Antibody Design Against a TonB C-Terminal Domain-Containing Protein

The surface this antibody covers is mostly helical, with nonpolar side chains set among charged ones and a stretch near the end of the chain along one edge. It belongs to a TonB C-terminal domain-containing protein from Sphingobium phenoxybenzoativorans, and the binder is an Fv, a pair of heavy and light variable domains. Every structure and outcome here comes from computer prediction, with nothing measured in a lab.

Target sequence: MRYQLALLATFAIPSFACAQTLPPMPTSLESTERLTLPKAARTTAMSSLKGFAAIERGKCKTPVSVQNKLSTVSVPMFVLVSGTGNVSKIVPLNTDCPGLDTVAATEQLRMMKGNTPVPADGQPHWYWTTLDFSVEFQG

Starting design: VH: EVQLQESGPGLVKPSQSLSLTCTVTGYSITSGQFWNWLRQLPGNKLEWMGYIDYRGSANYNPSLKRRISITRDTSKNQFFLQLNSVTTEDTATYYCARLRWYGSDGPGYWGQGTSVTVSS VL: DIQMTQTTSSLSASLGDRVTISCRASQDIFFFLNWYQQKPDGTVKLLIYYTDELESGVPSRFSGSGSGTDYSLTISNLDQDDIATYFCQQLDEYPFTFGGGTKLEIK

Predicted structure:
Amino acid sequence: MRYQLALLATFAIPSFACAQTLPPMPTSLESTERLTLPKAARTTAMSSLKGFAAIERGKCKTPVSVQNKLSTVSVPMFVLVSGTGNVSKIVPLNTDCPGLDTVAATEQLRMMKGNTPVPADGQPHWYWTTLDFSVEFQG
Amino acid sequence: EVQLQESGPGLVKPSQSLSLTCTVTGYSITSGQFWNWLRQLPGNKLEWMGYIDYRGSANYNPSLKRRISITRDTSKNQFFLQLNSVTTEDTATYYCARLRWYGSDGPGYWGQGTSVTVSS
Amino acid sequence: DIQMTQTTSSLSASLGDRVTISCRASQDIFFFLNWYQQKPDGTVKLLIYYTDELESGVPSRFSGSGSGTDYSLTISNLDQDDIATYFCQQLDEYPFTFGGGTKLEIK
């Protein structure tokens, strides 16, 4: 009858690697590895301008530090990197300023294009990092 | 009051370089902002050419990248456009400008514009 | 490059009218959209920045709106001084491209 079709050893060799669930998002920075980029990178002047524009439009309460005429805002985030070194998810931790979060996620992704670490164990890994956006004429 | 004013020759021969100066008064070009060159080609075609920012970093329109250079002299509070290997298609009105992105970055300003003709 | 489209190249209206000029981007520009007035003598004035913020010294009968890819400039109570060409510009990513312009005439 049709029992020889069961001989096709299709028992999910390809699927159980694809069925691996992603690790849960971290609950603290202290328990999470700091992201180190293969090549050092920093935010652009344009992304900083856009970050401050978003703060103003959103009337955000985001803390701004001022030192030596430089206004700086910091956006901490979690970043999920695949086992093959691709960015899977970016989660900014400044939920009170959606416009700034969008700028930060976009800028982080730009900095990681072709510049993403490969996790040593070949498995998806959560990292944390902080982006600093700075403008000089905010006084 | 911040003012920007273009200066330079109004006539340039093909294959030569176009050089323009923007003189800025009322604001230091190292204190902030993005200092832009733009042009208006025939048919009301406005084109952003590039900028030099307050840090001295320049960015250019990819369509001009091989021919354009934007530099500055901070002691004179001026920034410059050089466009090499011009053709008659570079005939335009040229503007320098400080563009505005949001409220706290301060007002936008354009120069009056200067007409440049590329002709033999 | 982000393509900016002003489909109406010329617009004719009467004094006192309200007109709306449209501008469409080829991708989301996140409110980084300016409107400019160019007078016949070639001078350019910023009217609206950041979608809907009025530049200093611009009459409140000018207003802007939009989000995503679709933006507009509204001029209420048209005045003779409003005869000009109006341009949109996106400032989200370089090259910071302009629309083709909309020439406003008073009939």
């Amino acid at each position: 009858m049709r029992y020889q079709l069961a001989l096709l050893a299709t028992f999910a060799i390809p699927s159980f690697a694809c069925a691996q669930t992603l690790p849960p998002m971290p609950t603290s920075l202290e328990s999470t590895e700091r992201l180190t980029l293969p090549k050092a990178a920093r935010t652009t002047a344009m992304s900083s301008l856009k970050g401050f524009a978003a703060i103003e439009r959103g009337k955000c309460k985001t803390p701004v530090s001022v030192q030596n005429k430089l206004s700086t805002v910091s956006v901490p985030m979690f970043v999920l990197v695949s086992g093959t070194g691709n960015v899977s998810k970016i989660v900014p931790l400044n939920t009170d300023c959606p416009g700034l979060d969008t700028v930060a996620a976009t800028e982080q992704l730009r900095m990681m294009k072709g510049n993403t670490p490969v996790p040593a164990d070949g498995q998806p890994h959560w990292y944390w990092t902080t982006l600093d956006f700075s403008v000089e004429f905010q006084g | 009051e911040v003012q920007l004013q273009e200066s330079g020759p109004g006539l340039v021969k093909p294959s030569q370089s176009l050089s323009l100066t923007c003189t800025v008064t009322g604001y230091s070009i190292t204190s902030g902002q993005f200092w832009n060159w733009l042009r208006q080609l025939p048919g009301n075609k406005l084109e952003w050419m590039g900028y030099i920012d307050y840090r001295g970093s320049a960015n250019y329109n990819p369509s001009l990248k091989r021919r354009i250079s934007i530099t500055r002299d901070t002691s004179k509070n001026q920034f410059f456009l050089q466009l090499n290997s011009v053709t008659t298609e570079d005939t335009a009105t040229y503007y320098c400008a400080r563009l505005r992105w949001y409220g706290s970055d301060g007002p936008g300003y354009w120069g009056q514009g200067t007409s440049v003709t590329v002709s033999s | 490059d982000i393509q900016m489209t002003q489909t109406t190249s010329s617009l004719s209206a009467s004094l006192g009218d309200r007109v709306t000029i449209s501008c469409r981007a080829s991708q989301d520009i996140f409110f980084f959209l300016n409107w400019y007035q160019q007078k016949p003598d070639g001078t350019v004035k910023l009217l609206i920045y950041y979608t809907d913020e009025l530049e200093s010294g611009v009459p409140s009968r000018f207003s802007g709106s939009g989000s995503g890819t679709d933006y507009s400039l509204t001029i209420s109570n048209l005045d003779q001084d409003d005869i000009a060409t109006y341009f949109c510009q996106q400032l989200d990513e370089y090259p910071f491209t302009f629309g083709g312009g909309t020439k406003l005439e008073i009939k």

Numbering runs sequentially along each chain, without a standard antibody scheme. Binder residues are marked heavy or light, and all others are the target's. Each round is made from, and compared with, the working design, meaning the best so far.

Round 1. Problem: Heavy Tyr27 has no steady contact with the target, while heavy Ser104 in CDR-H3 hydrogen-bonds to Glu56 through both backbone and side chain. What follows from heavy p.Tyr27Arg + p.Ser104Asp? Solution: The variant ranks far lower and is dropped. It has no reliable modelled placement, so its contacts cannot be read. Aspartate beside Glu56 would plausibly be repelled, though the arginine may share the blame.

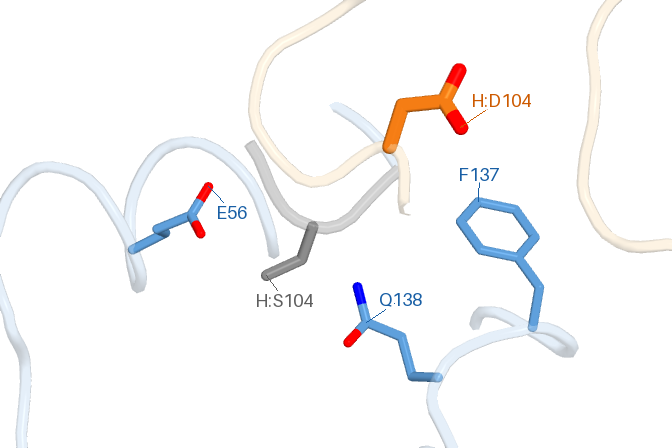
Heavy p.Ser104Asp is laid onto the earlier design's pose near Glu56, Phe137 and Gln138, with the old side chain gray, the new one orange and target residues blue. Dashes in these pictures mark polar contacts in a single prediction; only those that persist from model to model count as bonds in the text.

Round 2. Problem: Heavy Tyr102 in CDR-H3 lies against Leu49, Phe52, Ala53 and Glu56, and light Phe32 in CDR-L1 against Lys50 and Ala53. How does heavy p.Tyr102Gln + light p.Phe32Trp fare? Solution: It is predicted to bind far worse and is discarded. The complex cannot be modelled with confidence. Glutamine may cover the nonpolar helix face poorly, or tryptophan may crowd its neighbours.

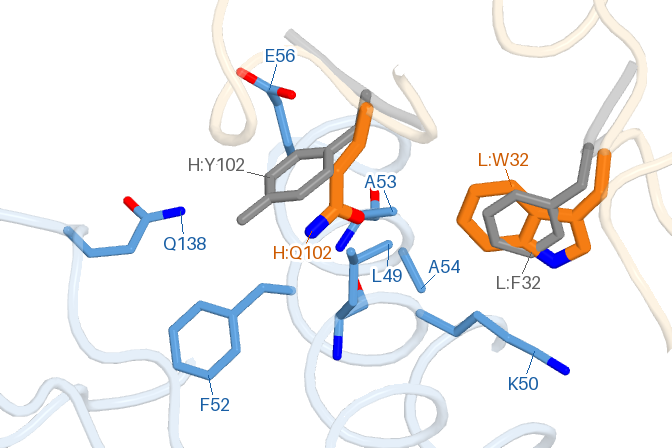
Heavy p.Tyr102Gln + light p.Phe32Trp is laid onto the earlier design's pose beside Leu49, Lys50, Phe52, Ala53 and Glu56.

Round 3. Problem: Heavy Asp105 only grazes Leu49, whereas light Asp92 in CDR-L3 holds Lys50 with a salt bridge and a backbone hydrogen bond. What is the effect of heavy p.Asp105Arg + light p.Asp92Asn? Solution: A large predicted loss leaves the starting design in place. Again no dependable pose emerges. Asparagine lacks the charge that pairs with Lys50, a likely cost, but the bulky arginine could also contribute.

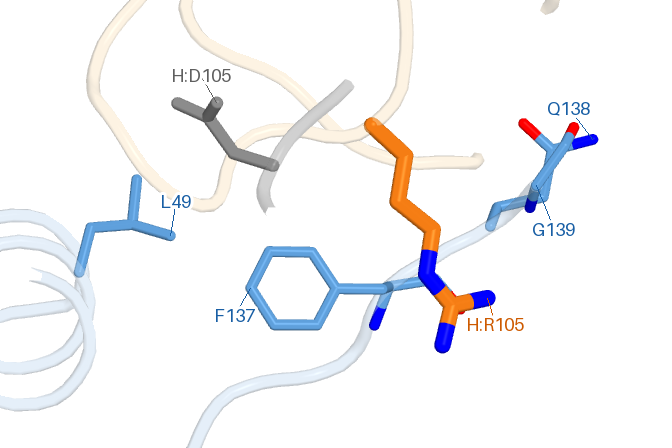
Heavy p.Asp105Arg is shown with Leu49, Phe137, Gln138 and Gly139.

Round 4. Problem: Heavy Ser104 still makes its backbone and side-chain hydrogen bonds to Glu56. What does heavy p.Ser104Gly do alone? Solution: It ranks higher and becomes the working design. The glycine scarcely reaches Glu56, so the contacts do not explain the gain. Glycine allows backbone angles that other residues disfavor, which may help the loop settle.

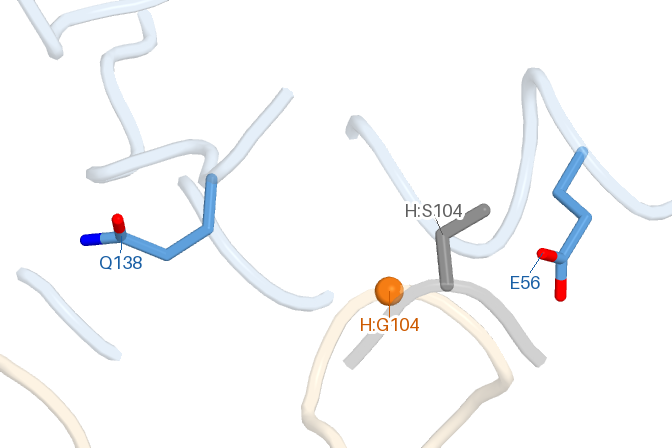
Heavy p.Ser104Gly is shown with Glu56 and Gln138.

Round 5. Problem: In CDR-L1, light Phe30 has no consistent target contact and light Phe31 rests on Arg57. How does light p.Phe30Leu + p.Phe31Ser compare? Solution: The pair is predicted to be advantageous and is carried forward. Light Leu30 reaches Val103 and Thr106 on another helical stretch, while light Ser31 only brushes Arg57. Light Glu53 gains a salt bridge with Arg57, and heavy Gly104 a backbone hydrogen bond to Glu56. Against that, light Tyr50 loses its hydrogen bond to the Ala53 backbone, and light Asp92 nears the like-charged Glu107. The added packing and charge pairing probably outweigh these costs, though neither replacement is tested alone.

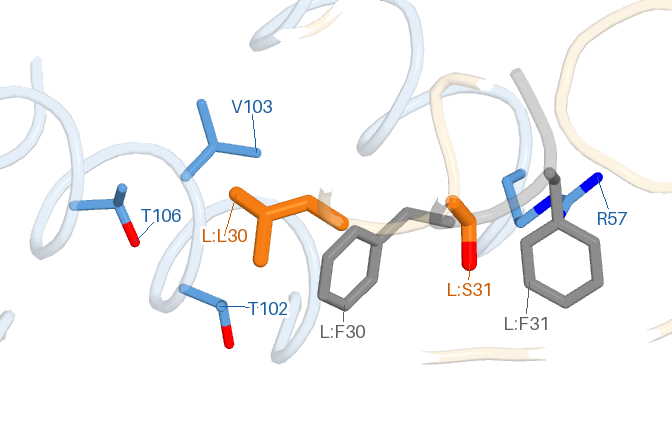
Light p.Phe30Leu + p.Phe31Ser is shown with Arg57, Thr102, Val103 and Thr106.

Round 6. Problem: Heavy Tyr102 covers Leu49, Phe52, Ala53 and Glu56, heavy Gly104 bonds to Glu56 through its backbone, and light Leu30 sits on Val103 and Thr106. What comes of heavy p.Tyr102Phe + heavy p.Gly104Ser + light p.Leu30Glu? Solution: The variant is a far poorer predicted binder and is not kept. Its position on the target is uncertain. The serine reverses the favorable change of round 4, and glutamate brings charge to a largely nonpolar contact, so both are reasonable suspects.

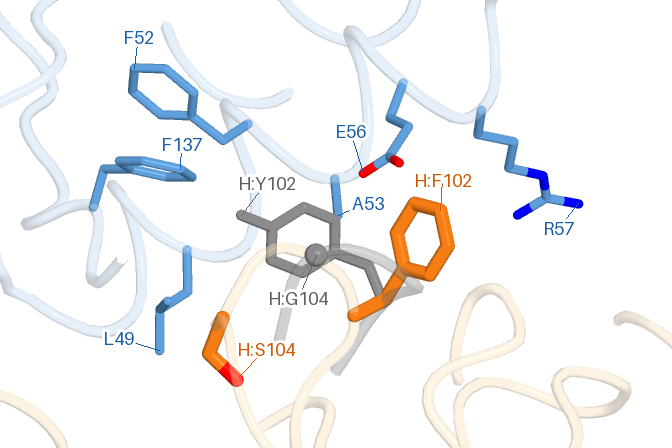
Heavy p.Tyr102Phe + p.Gly104Ser is shown with Leu49, Phe52, Ala53, Glu56, Arg57 and Phe137.

Round 7. Problem: Heavy Ser31 in CDR-H1 skims Gln138, and heavy Tyr54 in CDR-H2 leans on Glu136. Where does heavy p.Ser31Asp + p.Tyr54Ile land? Solution: It ranks far lower, so the working design stands. Heavy Asp31 has no steady contact, and heavy Ile54 still meets Glu136. Such small contact changes hardly account for the drop. This acidic edge may favor a broad ring or disfavor another negative charge.

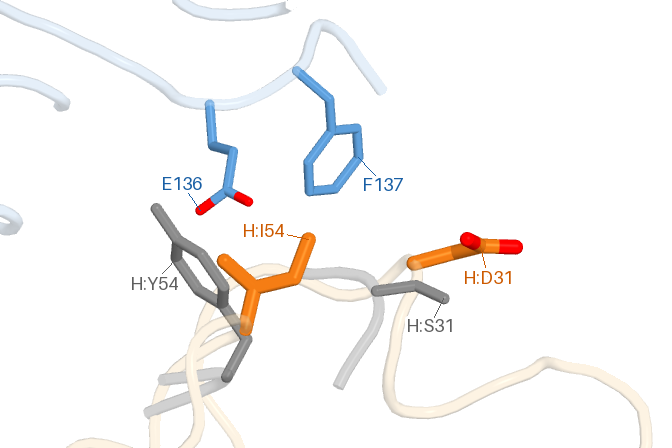
Heavy p.Ser31Asp + p.Tyr54Ile is shown with Glu136 and Phe137.

Round 8. Problem: Heavy Arg55 just reaches Ala45, and heavy Tyr102 spans Leu49, Phe52, Ala53 and Glu56. Light Tyr50 in CDR-L2 lies on Ala53 and Arg57, with a backbone hydrogen bond to the latter. What happens with heavy p.Arg55Lys + heavy p.Tyr102Arg + light p.Tyr50His? Solution: The set is predicted to be very damaging and is rejected. Heavy Lys55 has no lasting contact, light His50 keeps the tyrosine's contacts, and heavy Arg102 keeps its neighbours while adding a salt bridge to Glu56. However, the pose shifts, parting light Leu30 from Val103 and Thr106 and light Glu53 from Arg57. The new charge pair apparently cannot offset a poorer overall fit.

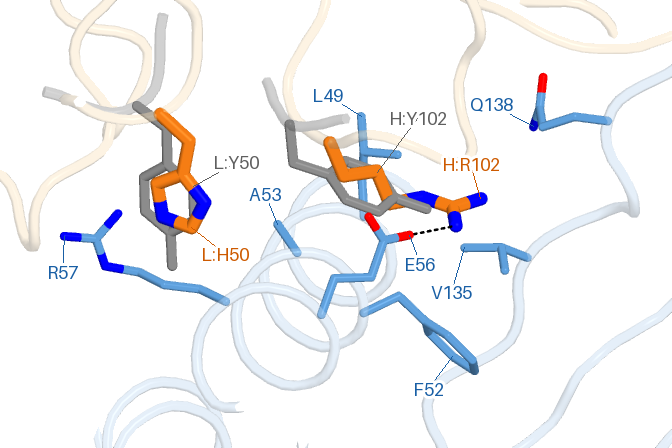
Heavy p.Tyr102Arg + light p.Tyr50His is shown with Leu49, Phe52, Ala53, Glu56 and Arg57.

Round 9. Problem: Heavy Gly32 in CDR-H1 makes no steady contact, and heavy Gly103 forms a backbone hydrogen bond to Glu56. What results from heavy p.Gly32Phe + p.Gly103Leu? Solution: This variant is predicted to bind worse and is set aside. Heavy Phe32 contacts Leu49, Val135, Glu136 and Gln138, while heavy Leu103 retains the hydrogen bond and also presses on Glu56. The extra contacts leave the loss unexplained, although crowding or loop strain is possible.

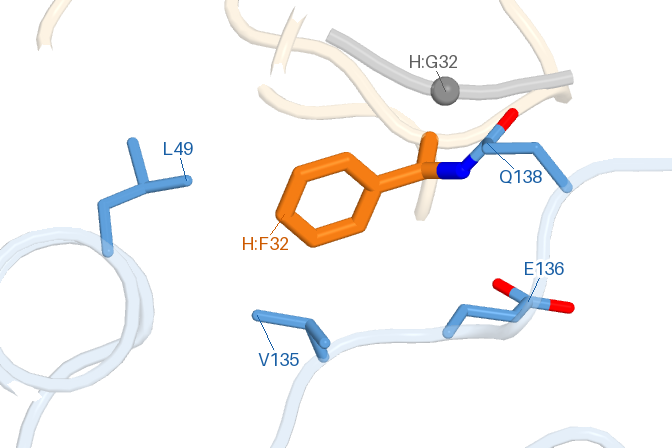
Heavy p.Gly32Phe is shown with Leu49, Val135, Glu136 and Gln138.

Round 10. Problem: Heavy Gly104 bonds to Glu56, and light Tyr50 engages Ala53 and Arg57. Light Asp92, close to Glu107, now forms salt bridges with both Lys50 and Arg110. How does heavy p.Gly104Asp + light p.Tyr50Leu + light p.Asp92Asn fare? Solution: The predicted loss is large, and nothing is carried forward. Heavy Asp104 puts like charge beside Glu56, light Leu50 keeps only its packing on Arg57, and light Asn92 hydrogen-bonds to Lys50 without either salt bridge. Heavy Arg55 gains packing on Ala45, but light Leu30 and light Glu53 again lose their partners. Poorer charge matching is a likely contributor, echoing rounds 1 and 3.

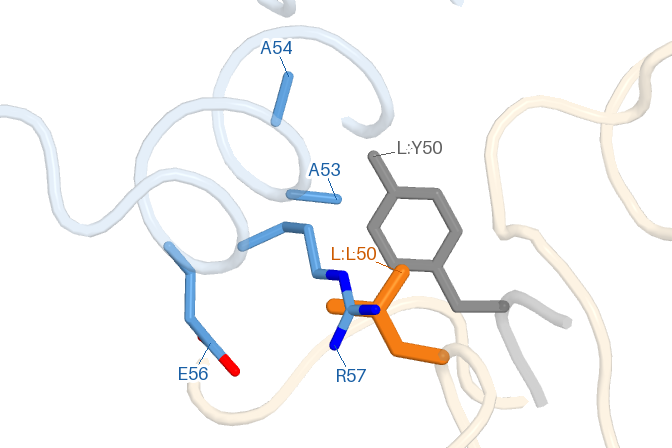
Light p.Tyr50Leu is shown with Ala53, Ala54, Glu56 and Arg57.

Round 11. Problem: In CDR-H3, heavy Trp101 rests on Met46 and Leu49, heavy Gly103 bonds to Glu56 through its backbone, and heavy Asp105 grazes Leu49 and Gln138. What does heavy p.Trp101Ile + p.Gly103Lys + p.Asp105Ser do? Solution: It is a better predicted binder and becomes the working design. Heavy Ile101 covers the same nonpolar pair with less bulk. Heavy Lys103 has only a faint contact with Glu56, without a salt bridge, and heavy Ser105 brushes Gly139. A closer fit or a more positive loop near Glu56 may help, but no single replacement can be credited.

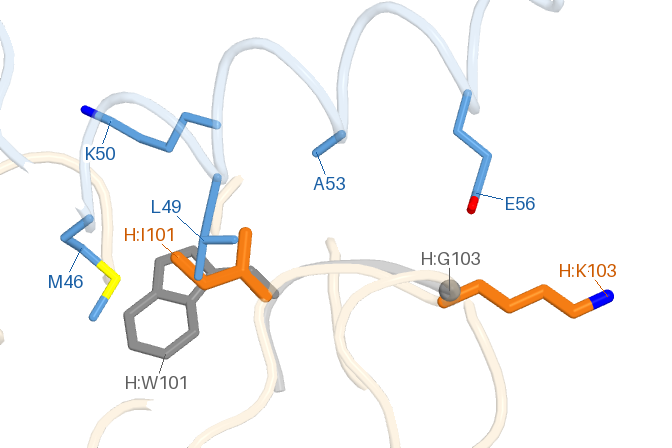
Heavy p.Trp101Ile + p.Gly103Lys is shown with Met46, Leu49, Lys50, Ala53 and Glu56.

Round 12. Problem: Heavy Tyr102 remains against Leu49, Phe52, Ala53 and Glu56. What does heavy p.Tyr102Phe do by itself? Solution: The replacement is predicted to be tolerated, ranking about the same, and the tyrosine stays. Phenylalanine preserves those contacts and adds Phe137. The hydroxyl therefore seems dispensable, which points toward the other replacements as the trouble in round 6.

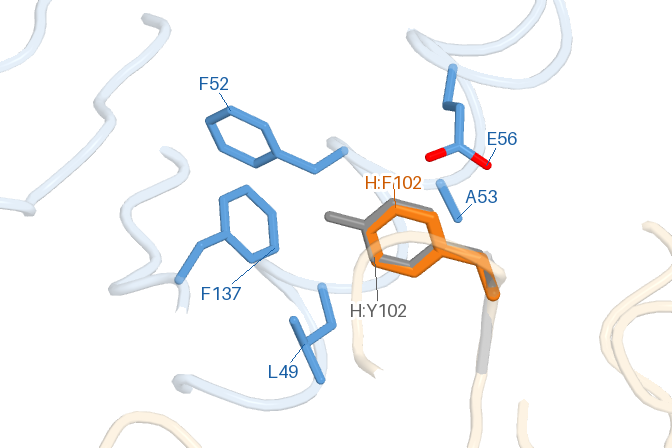
Heavy p.Tyr102Phe is shown with Leu49, Phe52, Ala53, Glu56 and Phe137.

Round 13. Problem: Heavy Asn59 in CDR-H2 has no regular contact with the target. How does heavy p.Asn59Tyr compare? Solution: The ranking is essentially unchanged, as is the working design. The new ring reaches Thr44 in a target loop, but this peripheral contact seems to add little alone.

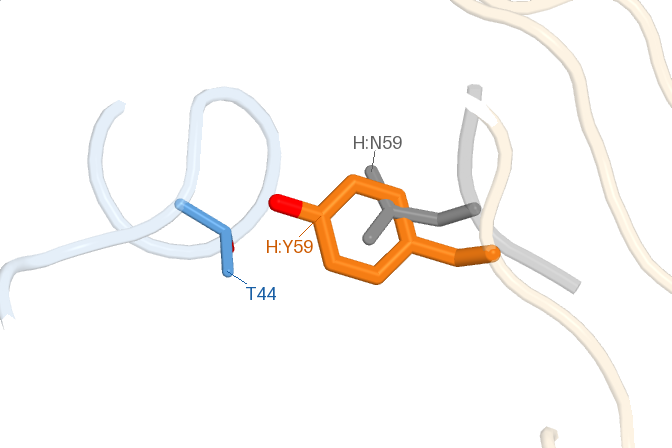
Heavy p.Asn59Tyr is shown with Thr44.

Round 14. Problem: Heavy Arg55 lightly touches Ala45, heavy Asn59 has no steady partner, and light Thr51 in CDR-L2 skims Arg57. What follows from heavy p.Arg55Ser + heavy p.Asn59Tyr + light p.Thr51Ser? Solution: The combination brings a predicted gain and is kept. Heavy Ser55 makes no steady contact, heavy Tyr59 meets Thr44, and light Ser51 still skims Arg57. Heavy Tyr54 gains packing on Ala45 and Val135, and light Tyr94 a hydrogen bond to Thr44. Since heavy Tyr59 was neutral alone, the gain probably needs at least one serine. Removing heavy Arg55, which began near the like-charged Arg42, may let CDR-H2 settle closer.

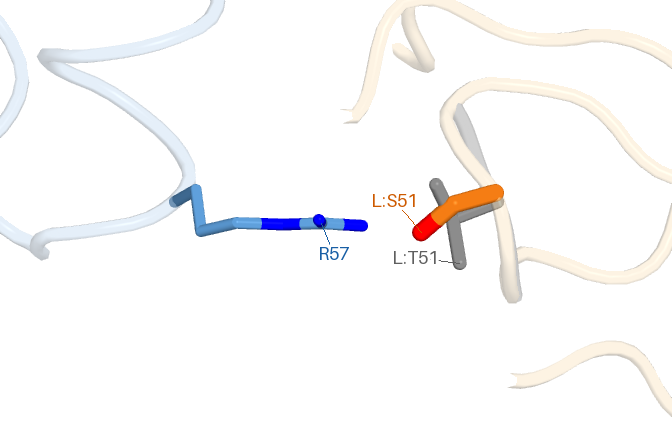
Light p.Thr51Ser is shown with Arg57.

The best design overall is that of round 14, which ranks far higher than the start and has a confidently predicted interface. It carries heavy p.Arg55Ser + p.Asn59Tyr + p.Trp101Ile + p.Gly103Lys + p.Ser104Gly + p.Asp105Ser and light p.Phe30Leu + p.Phe31Ser + p.Thr51Ser.

Final design: VH: EVQLQESGPGLVKPSQSLSLTCTVTGYSITSGQFWNWLRQLPGNKLEWMGYIDYSGSAYYNPSLKRRISITRDTSKNQFFLQLNSVTTEDTATYYCARLRIYKGSGPGYWGQGTSVTVSS VL: DIQMTQTTSSLSASLGDRVTISCRASQDILSFLNWYQQKPDGTVKLLIYYSDELESGVPSRFSGSGSGTDYSLTISNLDQDDIATYFCQQLDEYPFTFGGGTKLEIK

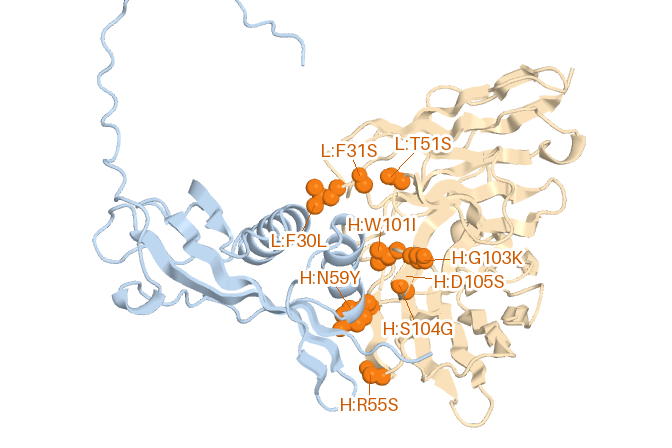
The whole final complex has the target in pale blue, the binder in pale orange and the side chains that differ from the start as orange spheres.

For this target, the predictions favor nonpolar cover over Met46, Leu49, Phe52 and Ala53. Heavy Phe34, heavy Ile101, light Phe32 and light Phe96 supply it, along with an aromatic ring at heavy 102, either tyrosine or phenylalanine. Light Leu30 extends the cover to Val103 and Thr106, and heavy Tyr54 to Val135 and Glu136.

Around that core, they favor light-chain acids facing the target's basic residues: light Asp92 for Lys50 and Arg110, light Glu93 for Arg110, and light Asp52 and light Glu53 for Arg57, where light Tyr50 also rests. Near Glu56, they prefer glycine at heavy 104.

The predictions argue against acid at heavy 104 or light 30, neutralizing light Asp92, and giving up the rings at heavy 54, heavy 102 or light 50, though each warning comes from combined replacements. They also show that an added contact or salt bridge need not improve the design as a whole.